# Fitting a two-helix minibinder to a DUF1617 protein

How do you cover a surface where oily side chains sit right beside charged ones? Burying hydrocarbon generally helps binding, while taking water away from a charge is costly unless a partner replaces it. This site on the DUF1617 family protein of Ligilactobacillus aviarius poses that problem for a 66-residue minibinder. All structures here are modelled, so every effect on binding is a prediction rather than a measurement.

Target sequence: NLKMEIKNGEITAYVEFLQKLNLKSRASRGRTKLIKLLQKKIDEYNADIASLRDEYFKKDDKGNFVQENGTLVVKDGVSVGEAQAEADKLTNENAVVLLDEYEQQIKAMYQALDEYDGELSGIDATIYDDLMEKLEQAQK

Starting binder: GEEELKKLQLKLFAVDKGIEKLEKMQARGEGSAEKVAQGIATLKAVRAALINAMMPRRDKIEKENQ

The two are predicted to dock like this:
């Protein structure tokens, strides 16, 4: 019922931001629980990417992926565009993070973040705004 | 390694938010339609390049069985 929807490609930015916060008591525990839930989704995304790599990309005789110019090489007969489209779809898919088990701790975290009086700049300001919007939407 | 992957993922986040902003402008008819569409196409190309660059850097998962 209480849930966040976050694109797979964006989850790590949230975790990096959350890890840097100085929070107390229940708010800190809520942050830790949210990071745990997000890390589980990162693990699932990474497993799906690993399967995609095995399906579309060429390996050498030692089982290592073949690289050219810092990128992986598709298997013989495989379309580069198709491999790219599948990676793009997977990266754009929403992970659904269920928050119900830790509702009160995450609400405490949200309240502490809503009252945050520290300075945020650059990418952290953007991550903060995006995360807060997602948490607010989760409560609807 | 892992730190380089994190840097790419943060860039991807920023590019995604740039695309979202331009797509909202496009839907509202704001700015030059041609320039907004060109910006979206450019950022999507950058996004694709970032995704490609991240593929080799997932070695940590690939090495768990070694």
């Amino acid at each position: 019922n209480l849930k966040m929807e976050i694109k797979n490609g964006e989850i790590t930015a949230y975790v990096e931001f959350l890890q840097k916060l100085n929070l107390k008591s229940r708010a800190s525990r809520g942050r830790t629980k949210l990071i745990k839930l997000l890390q589980k989704k990162i693990d699932e995304y990474n497993a799906d990417i690993a399967s995609l790599r095995d399906e579309y990309f060429k390996k050498d005789d030692k089982g290592n992926f073949v690289q050219e110019n810092g990128t992986l090489v598709v298997k013989d007969g495989v379309s580069v565009g198709e491999a790219q489209a599948e990676a793009d779809k997977l990266t754009n898919e929403n992970a659904v993070v269920l928050l119900d088990e830790y509702e009160q701790q995450i609400k405490a975290m949200y309240q502490a973040l809503d009252e945050y009086d520290g300075e945020l700049s650059g990418i952290d300001a953007t991550i903060y705004d995006d995360l807060m919007e997602k948490l607010e939407q989760a409560q609807k | 390694g892992e730190e380089e992957l994190k840097k790419l993922q943060l860039k991807l986040f920023a590019v995604d938010k740039g695309i979202e902003k331009l797509e909202k402008m496009q839907a509202r008819g704001e700015g030059s339609a041609e320039k907004v569409a060109q910006g979206i196409a450019t950022l999507k190309a950058v996004r694709a390049a970032l995704i490609n660059a991240m593929m080799p850097r997932r070695d940590k998962i690939e090495k768990e069985n070694q």

Each variant makes one swap in the best design so far, and only improvements carry forward.

## Where each helix meets the target

Is Arg58 to Leu, in the binder's helix 2, a favourable swap?

Result: Predicted to be neutral. Leucine keeps the contact with target Ile49 but gives up arginine's hydrogen bond to target Asn46, while binder Met55 gains contact with target Phe57. These changes may cancel.

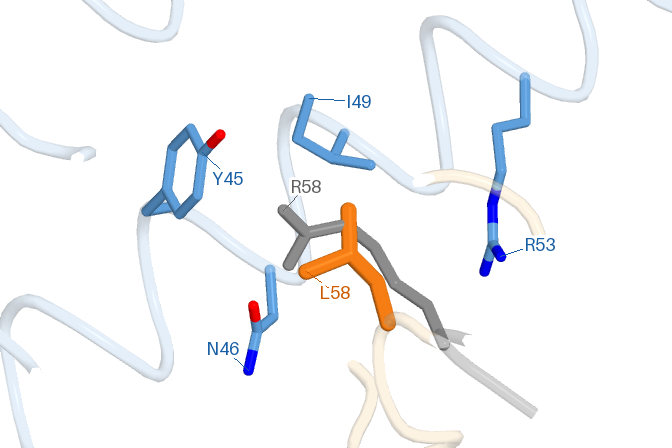
Arg58 to Leu, with the old side chain gray, the new one orange, and target Tyr45, Asn46, Ile49 and Arg53 blue. These views use one predicted model apiece and draw its polar contacts as dashes; the text follows the consensus of the predictions, so the two can differ.

Were helix 1 to carry Phe13 to Val, how would the binder fare?

Result: Likely far worse. The ring lies against a broad target patch that includes Ala13, Tyr14, Ile123, Thr126 and Ile127. Valine reaches only target Glu10 and Ile123, and is probably too small to cover this surface.

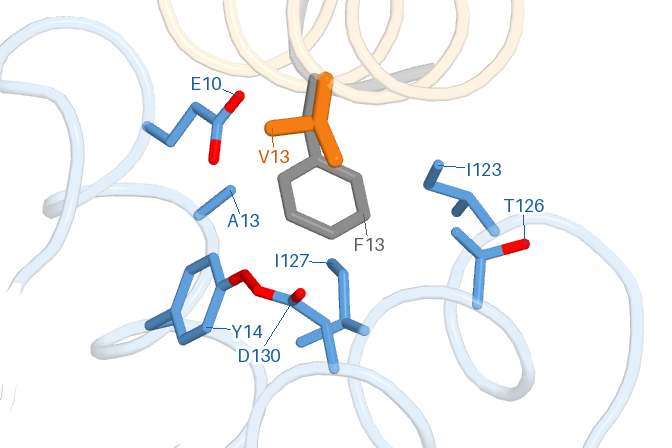
Phe13 to Val among target Glu10, Tyr14, Ile123 and Ile127.

True or false: Ile51 to Met, in helix 2, costs some binding.

Result: False; predicted binding is retained. Methionine still meets target Thr91 and adds Ala87, while binder Leu12 loses touch with target Gly9. Either nonpolar side chain seems adequate.

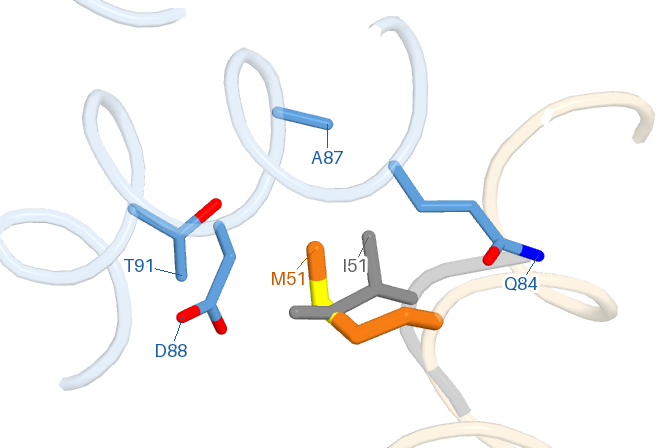
Ile51 to Met near target Ala87 and Thr91.

What is your verdict on Lys17 to Leu, in helix 1: help, hindrance or neither?

Result: A large predicted hindrance. Lysine forms salt bridges with target Glu10 and Asp130, whereas leucine only rests against target Thr126. Some helix 2 contacts also lapse, but the likeliest cause is that these acids lose their positive partner.

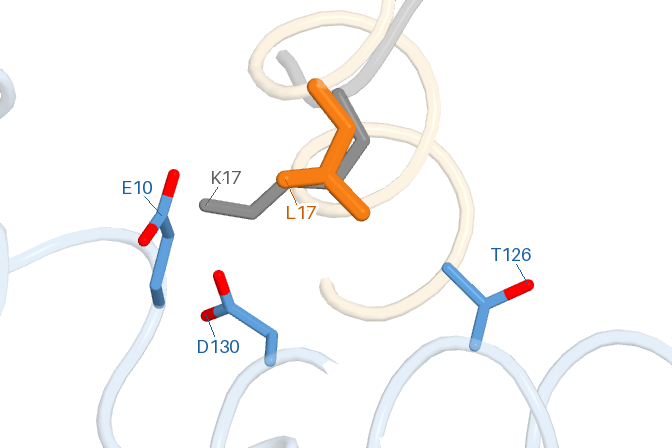
Lys17 to Leu beside target Glu10, Thr126 and Asp130.

## The target's loop and the face opposite helix 1

Which way does Pro56 to Ile, in helix 2, shift affinity?

Result: Upward; affinity likely rises, and the swap is kept. Isoleucine retains the target loop's Gln67 and Leu72 but leaves Thr71. Binder Asn52 now lies against this loop and hydrogen-bonds to its Leu72 backbone, though binder Met55 loses a backbone hydrogen bond to target Arg53. Proline lacks the amide hydrogen that helices use, so removing it may let helix 2 settle better.

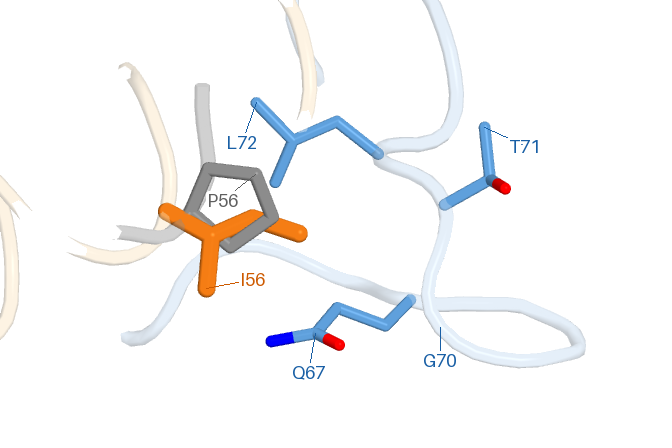
Pro56 to Ile beside target Gln67, Thr71 and Leu72.

Would you call Leu10 to Val, in helix 1, favourable?

Result: Neutral, by prediction. Leucine sits against target Ala13, while the shorter valine only grazes target Ala13, Glu16 and Ile123. Close packing here appears dispensable.

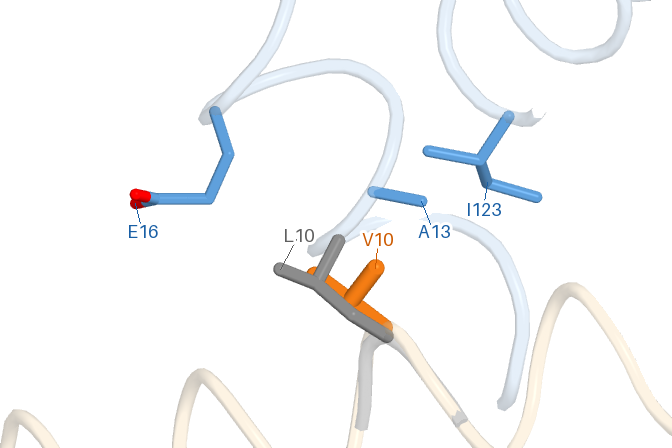
Leu10 to Val near target Ala13, Glu16 and Ile123.

With Asp16 to Leu in helix 1, how would the variant compare with the best design so far?

Result: Likely better, so Leu16 joins Ile56. Aspartate holds a negative charge against target Glu10, whereas leucine contacts target Gly9 and Glu10 without repulsion. That relief, perhaps with the added packing, seems to outweigh losses elsewhere, including binder Glu20's salt bridge to target Lys7.

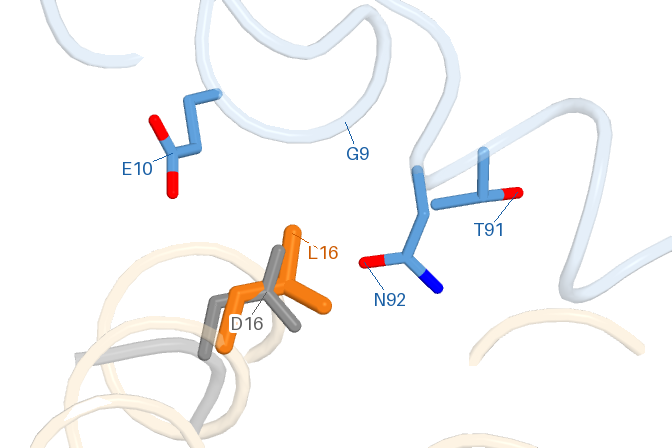
Asp16 to Leu near target Gly9, Glu10 and Thr91.

True or false: Phe13 to Trp, in helix 1, weakens binding.

Result: False; binding is expected to hold, and Phe13 stays. Tryptophan covers the same patch, adds target Tyr14 and Asp130, and hydrogen-bonds to the tyrosine. Set beside valine, this suggests that a large ring matters but phenylalanine is large enough.

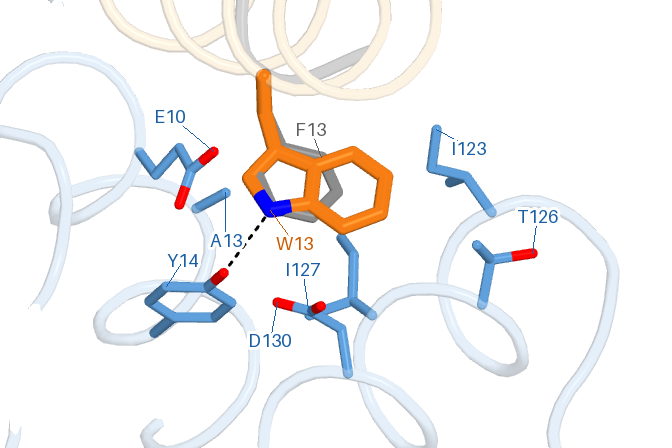
Phe13 to Trp among target Tyr14, Ile123, Ile127 and Asp130.

## Along helix 2

Is Ala48 to Asn a help, a hindrance or neither?

Result: Neither, really, in the model. Both side chains touch target Gln84, and the new amide finds no hydrogen-bond partner on the target, which may be why it adds nothing.

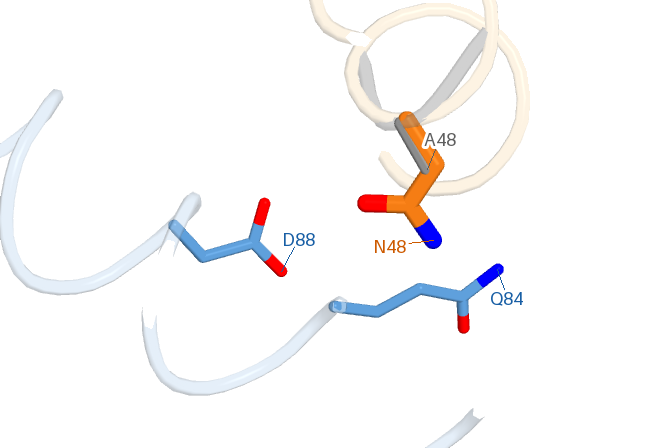
Ala48 to Asn near target Gln84 and Asp88.

Predict how Arg47 to Glu moves affinity.

Result: In neither direction; it is likely unchanged. A salt bridge with target Asp88 becomes a pairing of like charges. However, the glutamate hydrogen-bonds to target Asn92, and binder Lys44 takes over the bridge, plausibly cushioning the reversal.

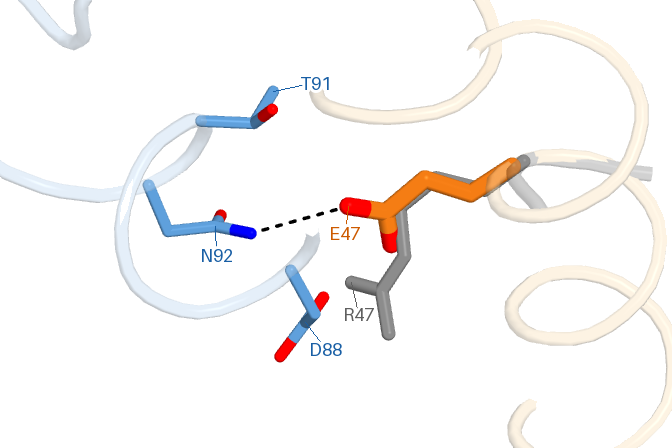
Arg47 to Glu beside target Asp88, Thr91 and Asn92.

Does Ile56 to Met favour binding?

Result: The predicted effect is neutral, so Ile56 stays. Methionine keeps target Gln67 and Leu72 and also reaches Gly70 and Thr71. The tie fits the idea that the earlier gain comes from replacing proline rather than from isoleucine's particular shape.

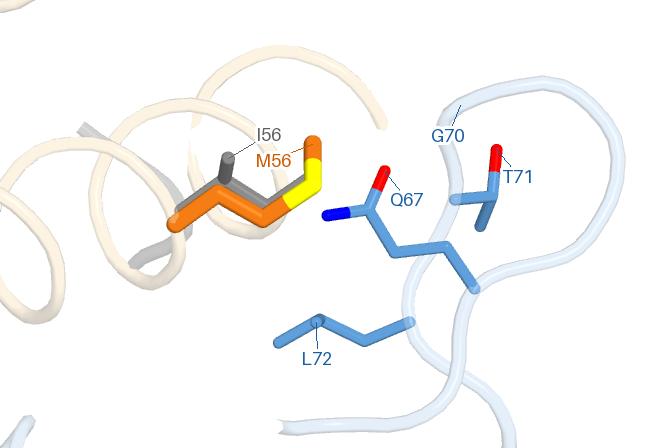
Ile56 to Met beside target Gln67, Gly70, Thr71 and Leu72.

How would a binder carrying Met55 to Trp fare?

Result: Likely on par. Tryptophan keeps methionine's contacts with target Ile49, Arg53, Phe57 and Leu72, adding Ala87 and a hydrogen bond to the Ile49 backbone. Binder Ile51 and Asn52 lose some packing, possibly offsetting this.

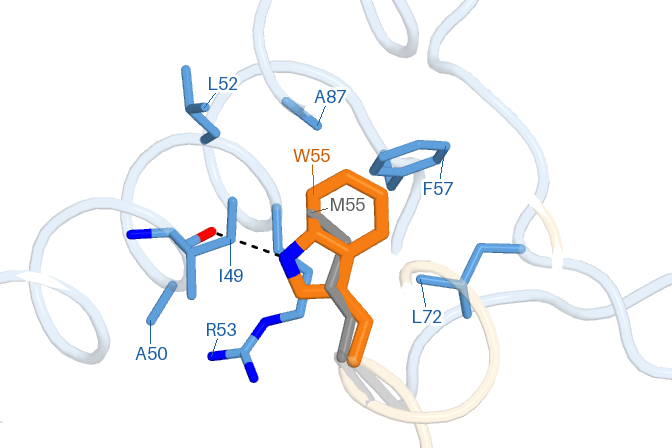
Met55 to Trp among target Ile49, Arg53, Phe57 and Leu72.

## The target's polar side chains and the periphery

True or false: Gln9 to Thr, in helix 1, sacrifices some binding.

Result: False; modelled binding is retained. Threonine still touches target Thr12 but lacks glutamine's hydrogen bond to it. Such bonds may be worth little where water can substitute.

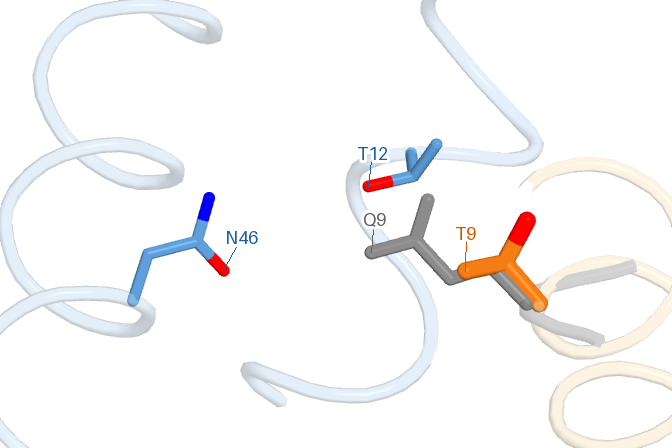
Gln9 to Thr near target Thr12 and Asn46.

How do you judge Met54 to Leu, in helix 2: help, hindrance or neither?

Result: Neither, as computed. Methionine only brushes target Tyr45, and leucine has no lasting contact, so little seems at stake. Binder Gln9's hydrogen bond to target Thr12 also disappears, again without evident cost.

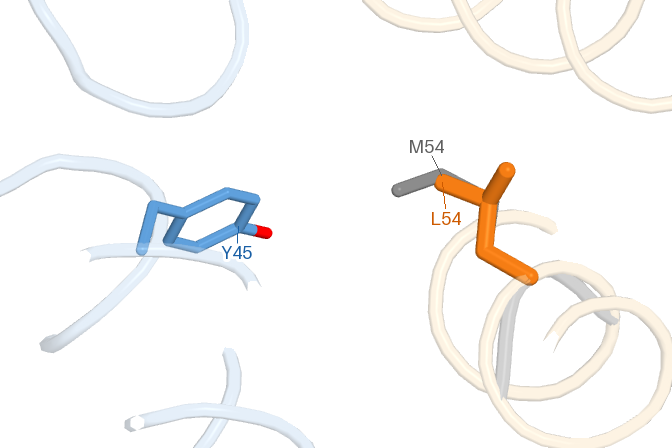
Met54 to Leu near target Tyr45.

In which direction does Asn52 to Tyr, in helix 2, push affinity?

Result: Neither; affinity likely stays level. Tyrosine remains against target Thr71 and Leu72 and adds Phe57 and Gln84. A hydrogen bond to target Gln84 replaces the one to the loop backbone, apparently an even trade.

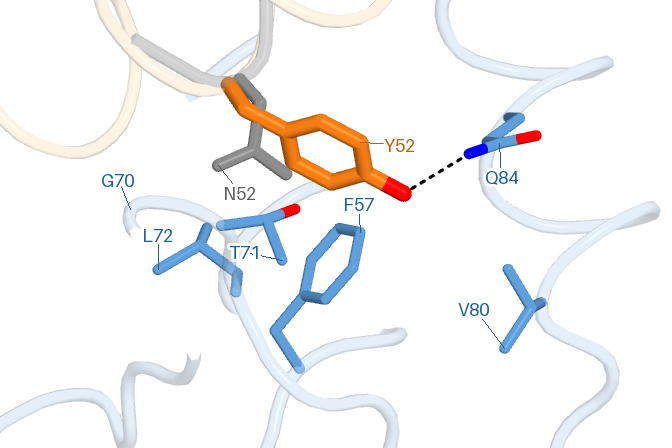
Asn52 to Tyr among target Phe57, Thr71, Leu72 and Gln84.

Is Arg58 to Trp, in helix 2, a favourable change?

Result: Predicted to be neither favourable nor harmful. In the best design so far, arginine only skims target Asn46 and Arg53. Tryptophan settles against Asn46, but that contact alone seems to offer little.

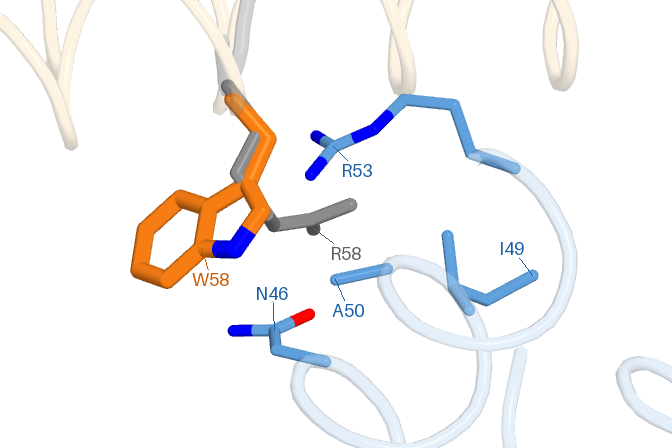
Arg58 to Trp near target Asn46, Ile49 and Arg53.

Were the binder to carry Arg58 to Leu now, alongside Leu16 and Ile56, how would it fare?

Result: Likely better, and the swap is kept. Leucine fits against target Asn46 and Ile49, and binder Gln9 gains a hydrogen bond to that asparagine, though binder positions 48, 51 and 52 lose some packing. In the starting design this same swap costs arginine's hydrogen bond and is neutral. Here that bond is already gone, which may explain the difference.

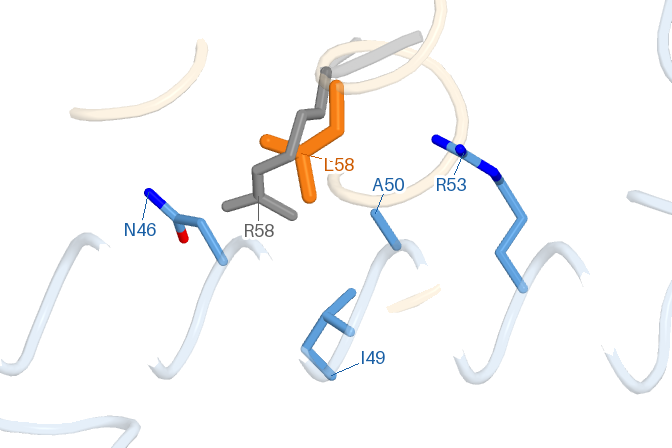
Arg58 to Leu beside target Asn46, Ile49, Ala50 and Arg53.

True or false: Ala33 to Pro, in helix 2, costs binding.

Result: False; predicted binding is unchanged. Neither residue makes lasting contact with the target. The position is near the start of the helix, where proline is generally tolerated.

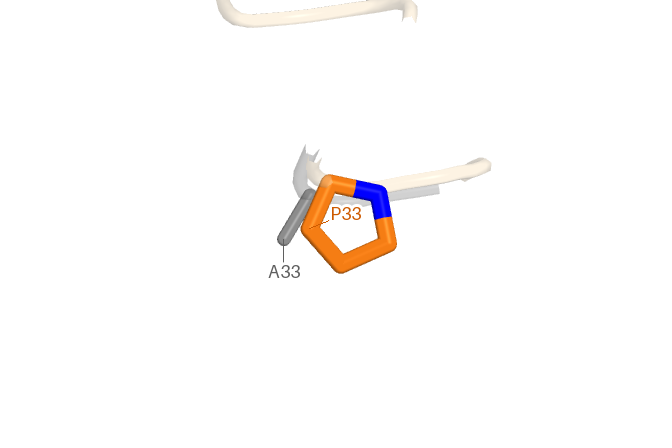
Ala33 to Pro, with no target residue close enough to show.

## What the whole interface asks for

The best design overall combines Asp16 to Leu, Pro56 to Ile and Arg58 to Leu. It is predicted to bind far better than the start, with a confidently modelled interface.

Final binder: GEEELKKLQLKLFAVLKGIEKLEKMQARGEGSAEKVAQGIATLKAVRAALINAMMIRLDKIEKENQ

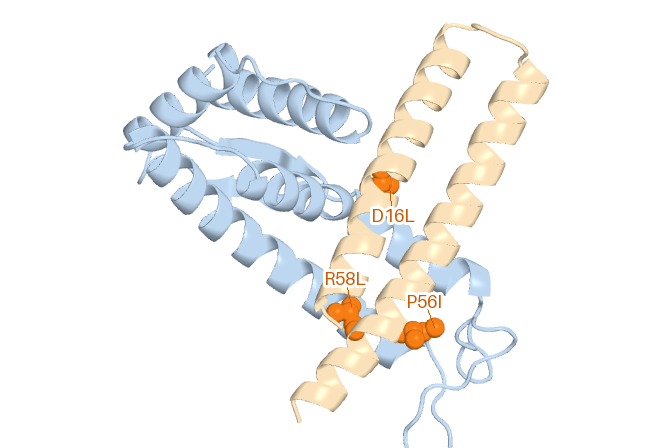
The final complex, with the target pale blue, the binder pale orange and the changed side chains as orange spheres.

On binder helix 1, the predictions favour an aromatic ring at position 13 to cover the target patch around Ile123 and Ile127. They also favour lysine at 17 to pair with target Glu10 and Asp130, and leucine over an acid at 16.

On helix 2, they favour isoleucine or methionine at 56 against the target's loop and, with Leu16 and Ile56 present, leucine at 58 against target Ile49. Methionine and tryptophan serve equally at 55, between target Ile49, Phe57 and Leu72. Binder positions 9, 10, 33, 47, 48, 51, 52 and 54 tolerate the swaps tried.

The predictions argue against a small side chain at 13, a negative charge at 16, losing the positive charge at 17, and proline at 56. They give no reward for extra bulk where phenylalanine at 13 or methionine at 55 already covers the surface.